User: The target is a PqqD family protein from Pseudorhodoplanes sp.

Target sequence: MSVTAVGTTGVGVTVDSVLVRDMTVAAAPIDSGVAVLDLRAGNYVALNAVAGEIWFMLSEPRRVNEIFDILAADYGVGRATLLRDVLPFLQTLVDKRLVRPLDRSEIR

Starting antibody Fv, with heavy (H:) and light (L:) chains each numbered sequentially: VH: EVKLQESGPSLVKPSQTLSLTCSVTGDSITRGFWSWIRQFPGNRLEYMGFVTRTGVTEYNPSLKSRISITRDTSKNQYYLDLNSVTTEDTAVYYCANLNKGYWGQGTTVTVSS VL: DIELTQSPATLSVTPGNSVSISCRASQSVALSADFQILFWYQQKSHESPRLLIKYATELVSGIPSRFSGSGSGTDFTLSINSVETEDLAVYFCQQSLNFPYTFGGGTKLEIK

Co-folded model of the target and the binder:
Amino acid sequence: MSVTAVGTTGVGVTVDSVLVRDMTVAAAPIDSGVAVLDLRAGNYVALNAVAGEIWFMLSEPRRVNEIFDILAADYGVGRATLLRDVLPFLQTLVDKRLVRPLDRSEIR
Amino acid sequence: EVKLQESGPSLVKPSQTLSLTCSVTGDSITRGFWSWIRQFPGNRLEYMGFVTRTGVTEYNPSLKSRISITRDTSKNQYYLDLNSVTTEDTAVYYCANLNKGYWGQGTTVTVSS
Amino acid sequence: DIELTQSPATLSVTPGNSVSISCRASQSVALSADFQILFWYQQKSHESPRLLIKYATELVSGIPSRFSGSGSGTDFTLSINSVETEDLAVYFCQQSLNFPYTFGGGTKLEIK
């Protein structure tokens, strides 16, 4: 059985998912990007420059496809790269409970 | 050598918009958090907000209805617009990147009739 | 907002003596036990601030080793061992853990 089919929260992140970061999670800009406190592990996670941008994009609810559009426009990367690199990263943030998917009742 | 340089008017009338430009040379604004900070008479420093390459911003709540920070990555510049100024907005305005320790020279802006 | 309170407001010292400047935060500026998002700046007259210390204790490259920082959580100290005449300045602490980022009120170091 593949662990990648279902995250620790039981929710698989898709391009249609709407995500928002937990605003109570401590985070600070650093030279290399953004440091985010992972309370469950008791240490911080260092996000690189692109990951740090995504973290701040999630200060408001945001659809994954919208994140992809912004990154494609500003970094000139293709959708295959975004699906390969960014989608698993977003899934990791959800699995760590640093980011939360909104269900349909929360989306307007 | 990295250089941040503020430019804009030194005198602005009350109720007008204060508009400043930060020109960055020696490093690219496509990485990091690019800030505006002001220093009032009496030395008090206030962090105003930042912008990133993708246009993500955070603004001090004390300024939120009046402030806009934008960027132009092709010119390697970023900008401050502060609306509806009063004499209490008289300060030295700095562009800065705090994590890298970059500060401009500062530009004195006086708000007076 | 995290308020940073510096003391003393003014400090007068004879060259060669050592001084300490205190910064107290209204709430913790620690991202983790070993990671304090607290900075120290020096500002000389008519100049922009100059970063001295990162993350409470890391001396910035090119800053004289007579400067050092210590503390954690809510209580921080900037120390200057064997003060020199060029150290005449105002010193600020600054936090970037919780937005809006804030500065201390400053400590003016005068040289006798």

The structures are computed rather than measured, so every effect on binding is a prediction.

Is H:N99R + L:I37V predicted to improve on the starting design?

Advisor: No, it is a large predicted step backward. In the parent, H:N99 in CDR-H3 hydrogen-bonds to the backbone of target P29 and touches P29 and I30, while L:I37 in CDR-L1 rests on target A28. The variant cannot be placed reliably. Arginine may crowd the site or valine may fall short, but their effects cannot be separated.

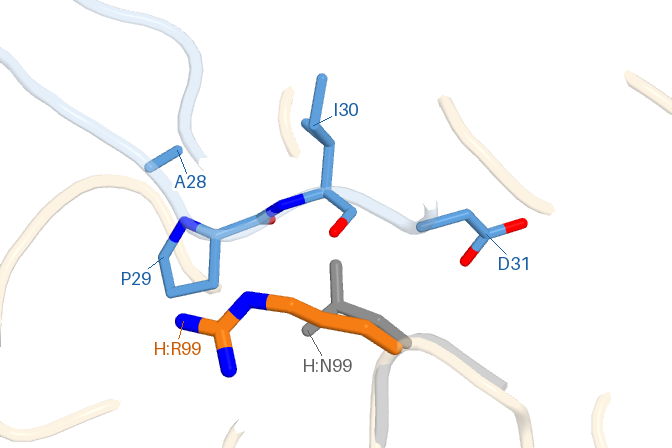
H:N99R overlaid on the parent's pose near target P29 and I30, with the old side chain gray, the new one orange and the target's residues blue. The close-ups each come from a single predicted structure, whose polar contacts are dashed; a bond that most other predictions lack is treated as absent in the text.

User: Is H:F50S + H:K100E expected to keep, gain or lose binding?

Advisor: It is likely to keep it. Serine gives up the contact of H:F50 with target F56, and H:E100 grazes target D31 and S32, where lysine had no stable partner. H:N99 also loses its P29 bond and I30 contact. H:F50 may be dispensable because other residues also cover target F56. The parent stays.

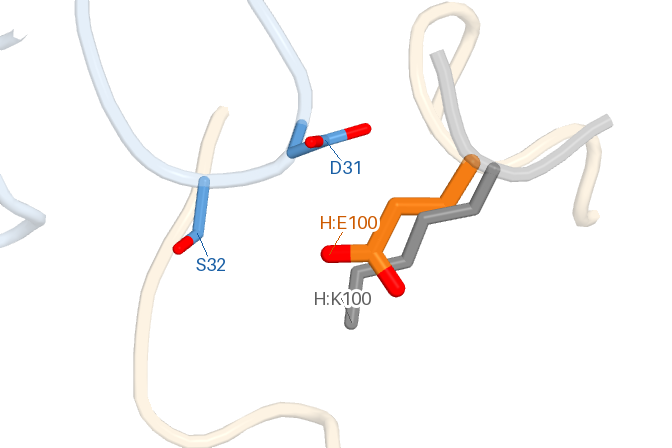
H:K100E beside target D31 and S32.

User: Predict the consequence of H:N99H for target engagement.

Advisor: Probably little change. Histidine still lies against target I30 but loses the packing and backbone hydrogen bond at P29. That bond therefore seems nonessential, and the mutation is not adopted.

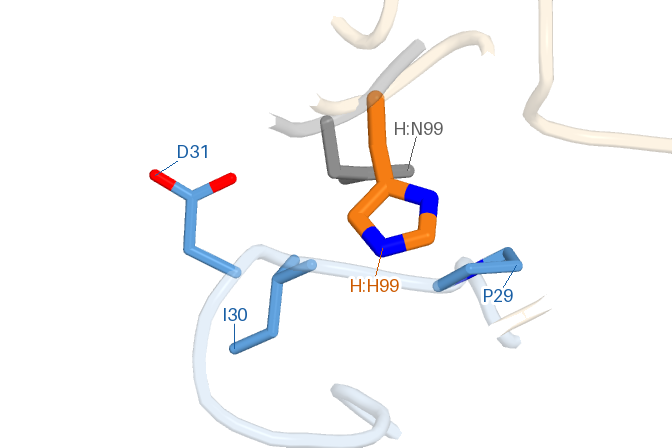
H:N99H with target P29, I30 and D31.

User: Is H:T54K + L:L31I harmful or helpful?

Advisor: Very harmful, by prediction. H:T54 in CDR-H2 hydrogen-bonds to target E53 and nestles among E53, M57, I70 and D74. L:L31 in CDR-L1 covers target A26, A35, L37 and Y44. No dependable complex emerges for the variant. Lysine may be too long for the threonine's niche despite the nearby acids, or isoleucine may branch in the wrong place.

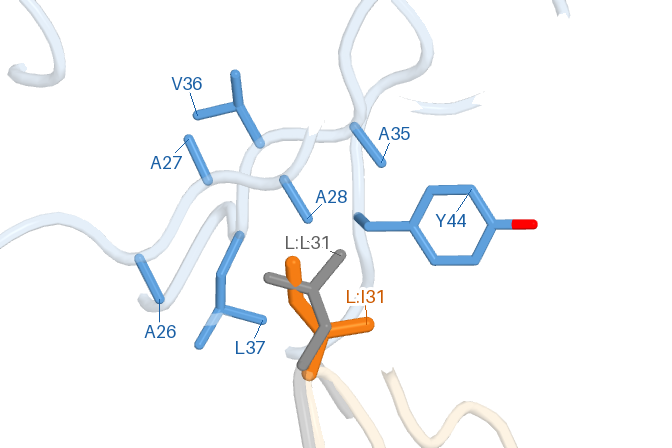
L:L31I overlaid on the parent's pose near target A26, A35, L37 and Y44.

User: Say whether H:R31N + H:K100R hurts or helps binding.

Advisor: It is predicted to help, and becomes the parent. Neither old residue holds a stable contact. Now H:N31 in CDR-H1 brushes target S32 and A49, and H:R100 brushes S32. A backbone hydrogen bond appears between H:R53 and target E53, while H:N99 loses its I30 contact. The loops may sit better, but such light contacts do not clearly explain the gain.

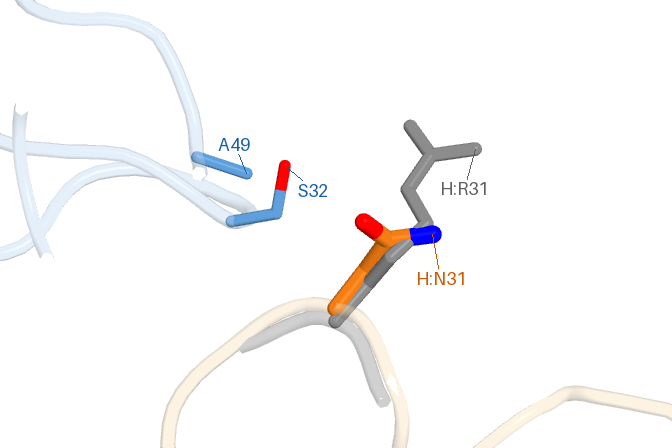
H:R31N near target S32 and A49.

User: Is H:G32Q + L:Y55R predicted to improve on the parent?

Advisor: No, it is a predicted step backward. H:Q32 presses on target S32, which glycine only skims. In CDR-L2, L:Y55 lies against target I30, whereas arginine merely grazes I30 and D31. H:N99 gains a bond to the target's D31 backbone and L:F35 reaches A35, but H:F33 leaves V34 and L:L31 leaves Y44. Lost hydrophobic packing may outweigh the additions.

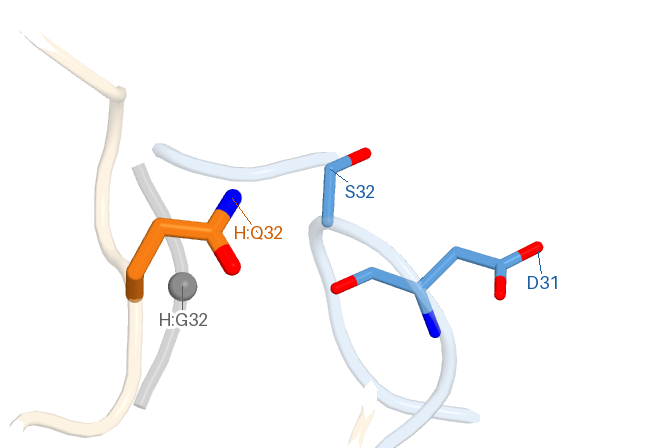
H:G32Q beside target D31 and S32.

User: Is H:T52R expected to keep, gain or lose binding?

Advisor: It is likely to gain binding, and is carried forward. Threonine in CDR-H2 hydrogen-bonds to and touches target E53. Arginine forms a salt bridge with E53 and also lies against F56, so its charged tip and long stem both seem useful on this helix.

Elsewhere, H:L98 meets target P29, and H:N99 and L:Y55 bond to the target backbone at G33 and D31, respectively. The gain comes despite losing the links from H:E58 to target S59, H:R71 to D74 and L:L31 to A26.

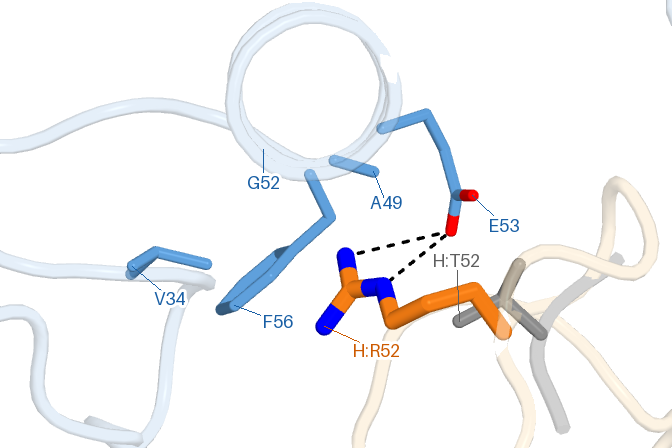
H:T52R with target E53 and F56.

User: Predict the consequence of L:F35W + L:Y101L for target engagement.

Advisor: Probably much weaker engagement. In CDR-L1, tryptophan keeps the phenylalanine's contacts with target I30 and Y44 and adds A35. In CDR-L3, leucine loses the tyrosine's hold on target P29. H:L98 also leaves P29, H:F33 leaves V34, and H:N99 trades its G33 backbone bond for one to D31. Aromatic rings pack well against proline, so uncovering P29 is a plausible cause, though tryptophan's bulk may contribute.

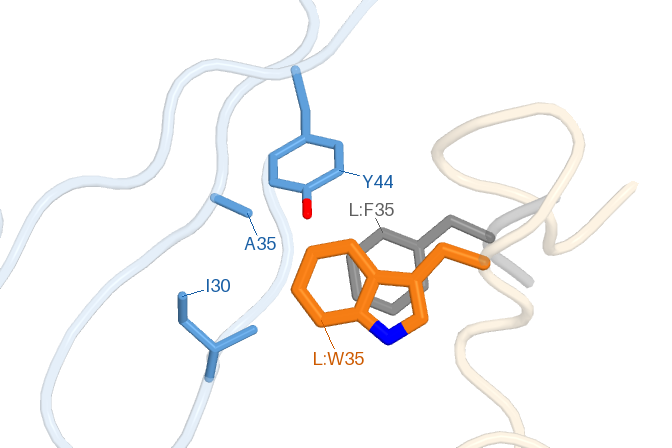
L:F35W with target I30, A35 and Y44.

User: Is L:Y55F + L:Y101T harmful or helpful?

Advisor: Very harmful, apparently, and the prediction gives no trustworthy binding position. In the parent, L:Y55 touches target I30 and hydrogen-bonds to both the backbone and side chain of D31. Phenylalanine lacks the hydroxyl for such bonds, and threonine removes the ring lying on target P29. Either loss could matter.

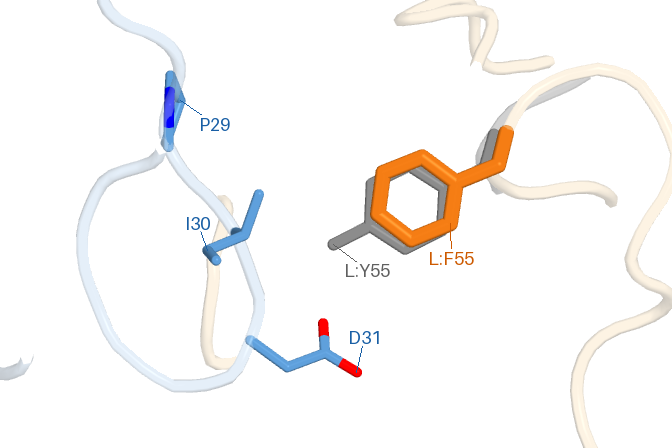
L:Y55F overlaid on the parent's pose near target I30 and D31.

User: Say whether L:A33I + L:Y101F hurts or helps binding.

Advisor: It helps in the prediction, and this pair joins the parent. L:F101 stays against target P29, suggesting that the ring matters there and the hydroxyl is expendable. Neither alanine nor isoleucine at L:33 makes a lasting target contact. H:R52 gains a hydrogen bond to the backbone of target A49, but neither mutation can take sole credit.

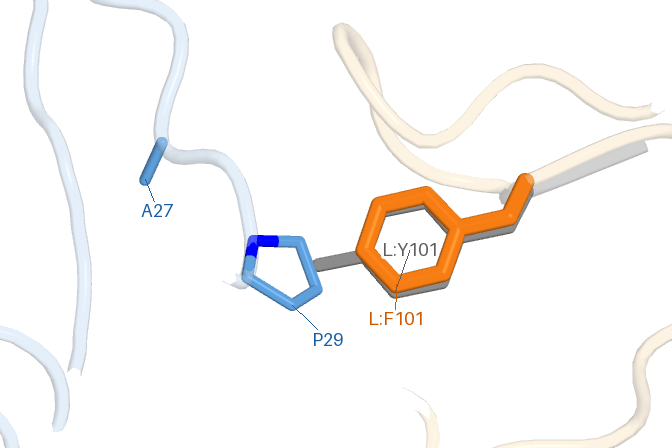
L:Y101F with target A27 and P29.

User: Is L:L31W + L:F35M predicted to improve on the parent?

Advisor: No, it is predicted to be far worse. L:L31 touches target L37 and Y44, and tryptophan spreads further, over A26, A27, A28, A35 and V36. Methionine only skims target I30 and Y44, where L:F35 sits firmly, and H:R52 loses its A49 bond. Wider contact need not mean better fit, as the large ring may shift the binder.

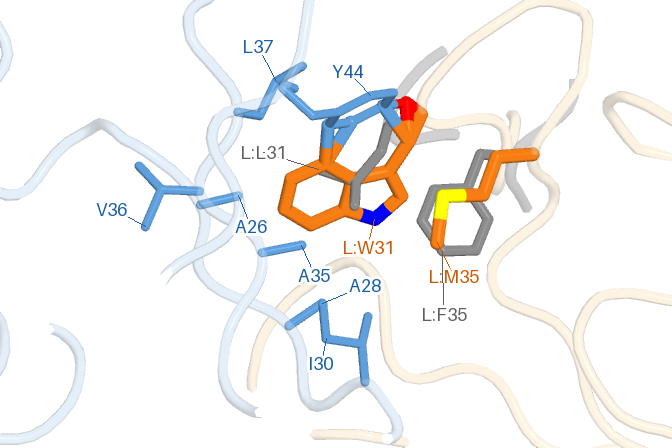
L:L31W + L:F35M with target A26, I30, A35, L37 and Y44.

User: Is H:R53S + L:S32R expected to keep, gain or lose binding?

Advisor: It is likely to lose a great deal. H:R53 in CDR-H2 hydrogen-bonds to the backbone of target D74 and lies against Y75, while the short serine bonds to E53 instead. L:R32 settles on target Y44, which L:S32 hardly reaches. The backbone bond between H:T54 and target E53 disappears, as does the contact of L:L97 with A26. Losing the reach to D74 and Y75 may be costly, though that change is not tested alone.

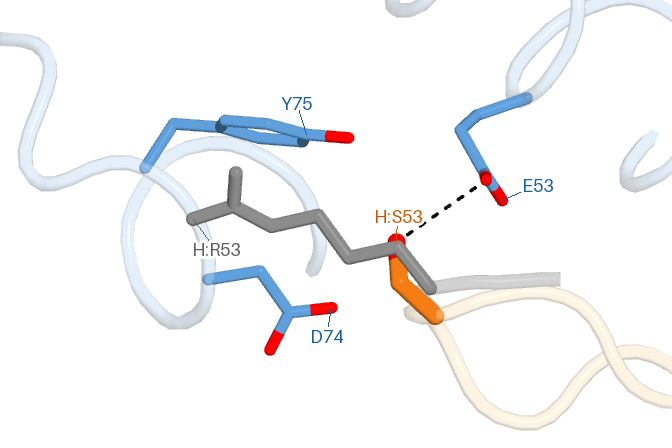
H:R53S with target E53, D74 and Y75.

User: Predict the consequence of H:F33W + H:N99D for target engagement.

Advisor: Probably no real change, so the parent stands. Tryptophan in CDR-H1 keeps the phenylalanine's contacts with target P29, V34 and F56 and adds a hydrogen bond to the D31 backbone. Aspartate touches target D31 but loses the bonds from H:N99 to the I30 and G33 backbone. The changes may offset each other, or both may be minor.

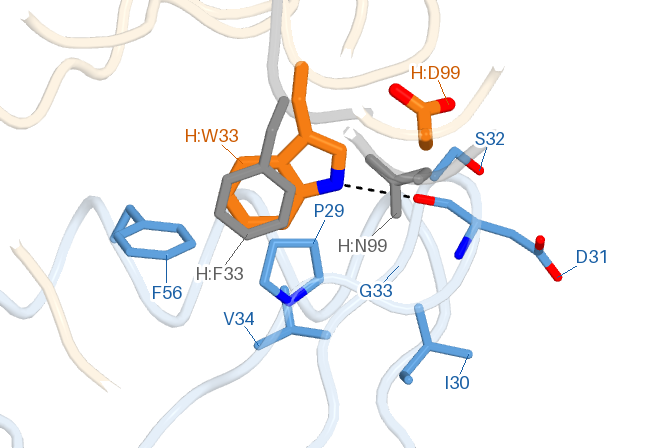
H:F33W + H:N99D with target P29, I30, D31, G33, V34 and F56.

User: Is L:S32G + L:I37W harmful or helpful?

Advisor: It is predicted to be very harmful, with no reliable placement on the target. In the parent, L:S32 skims target Y44 and L:I37 rests on A28. Tryptophan may not fit against that strand, and glycine may loosen CDR-L1.

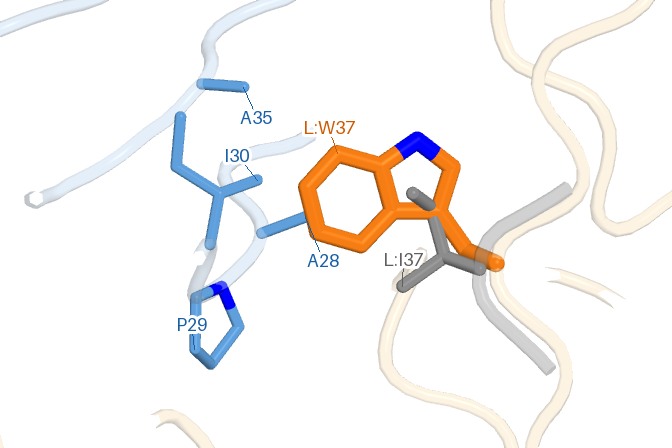
L:I37W overlaid on the parent's pose near target A28, P29 and I30.

User: Say whether H:N99I + L:F101I hurts or helps binding.

Advisor: It hurts badly in the prediction, and the binding position is unresolved. Isoleucine cannot make the side-chain hydrogen bonds that asparagine offers the target's I30 and G33 backbone, and L:F101I takes the ring off target P29. Since H:99 tolerates other changes, the ring is the likelier culprit, though this is unproven.

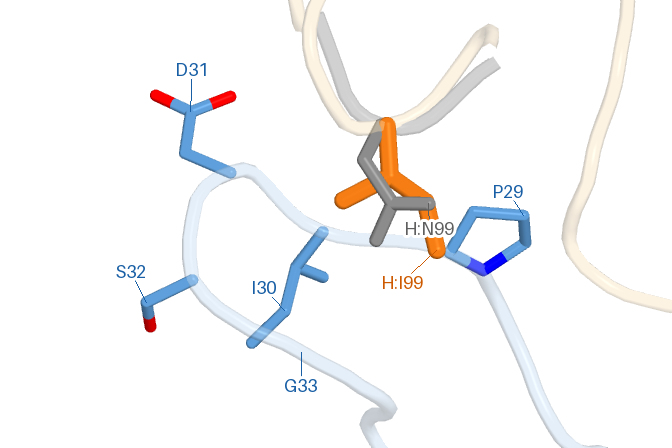
H:N99I overlaid on the parent's pose near target I30, D31 and G33.

User: Is L:L31W alone predicted to improve on the parent?

Advisor: No, it is a large predicted step backward. Tryptophan keeps target L37 but leaves Y44 for L39 and G42, and H:R52 again loses its A49 bond. This mutation suffices for a large loss, so the round that pairs it with L:F35M says little about methionine. The site seems to suit leucine's size and shape.

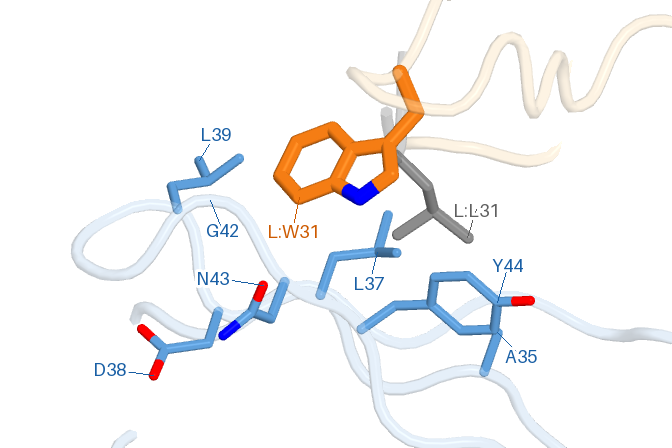
L:L31W with target L37, L39, G42 and Y44.

User: Which design is best overall?

Advisor: It carries H:R31N + H:T52R + H:K100R + L:A33I + L:Y101F. It is predicted to bind far better than the start, with a confidently modeled interface.

Its sequence is: VH: EVKLQESGPSLVKPSQTLSLTCSVTGDSITNGFWSWIRQFPGNRLEYMGFVRRTGVTEYNPSLKSRISITRDTSKNQYYLDLNSVTTEDTAVYYCANLNRGYWGQGTTVTVSS VL: DIELTQSPATLSVTPGNSVSISCRASQSVALSIDFQILFWYQQKSHESPRLLIKYATELVSGIPSRFSGSGSGTDFTLSINSVETEDLAVYFCQQSLNFPFTFGGGTKLEIK

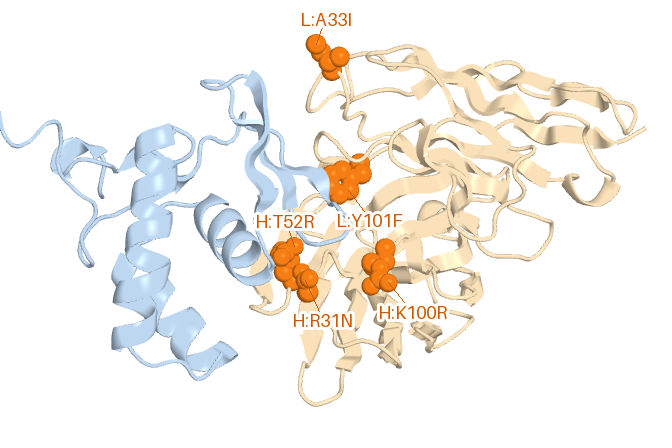
The final complex, with the target pale blue, the binder pale orange and side chains that differ from the start as orange spheres.

User: What does this target want from a binder?

Advisor: On the helix bearing target E53 and F56, the predictions favor a long, positive side chain at H:52, where arginine is the only gain traced to a single mutation. Beside it, they favor keeping the small, polar H:T54 at target E53 and the long H:R53 at D74 and Y75. H:E58 pairs with target R21 but is untested.

Around target P29, they favor aromatic rings: phenylalanine at L:101, and phenylalanine or tryptophan at H:33. Nearby, L:Y55 offers hydrogen bonds to target D31, and H:N99 to the I30 and G33 backbone, although H:99 has some latitude. On the hydrophobic patch of target A28, I30, L37 and Y44, they favor retaining L:I37, L:F35 and L:L31.

The clearest thing to avoid is tryptophan at L:31. The predictions also disfavor nonaromatic residues at L:101, resizing L:I37, replacing L:Y55, and H:T54K, H:R53S or H:N99R, though all of those judgments rest on paired mutations.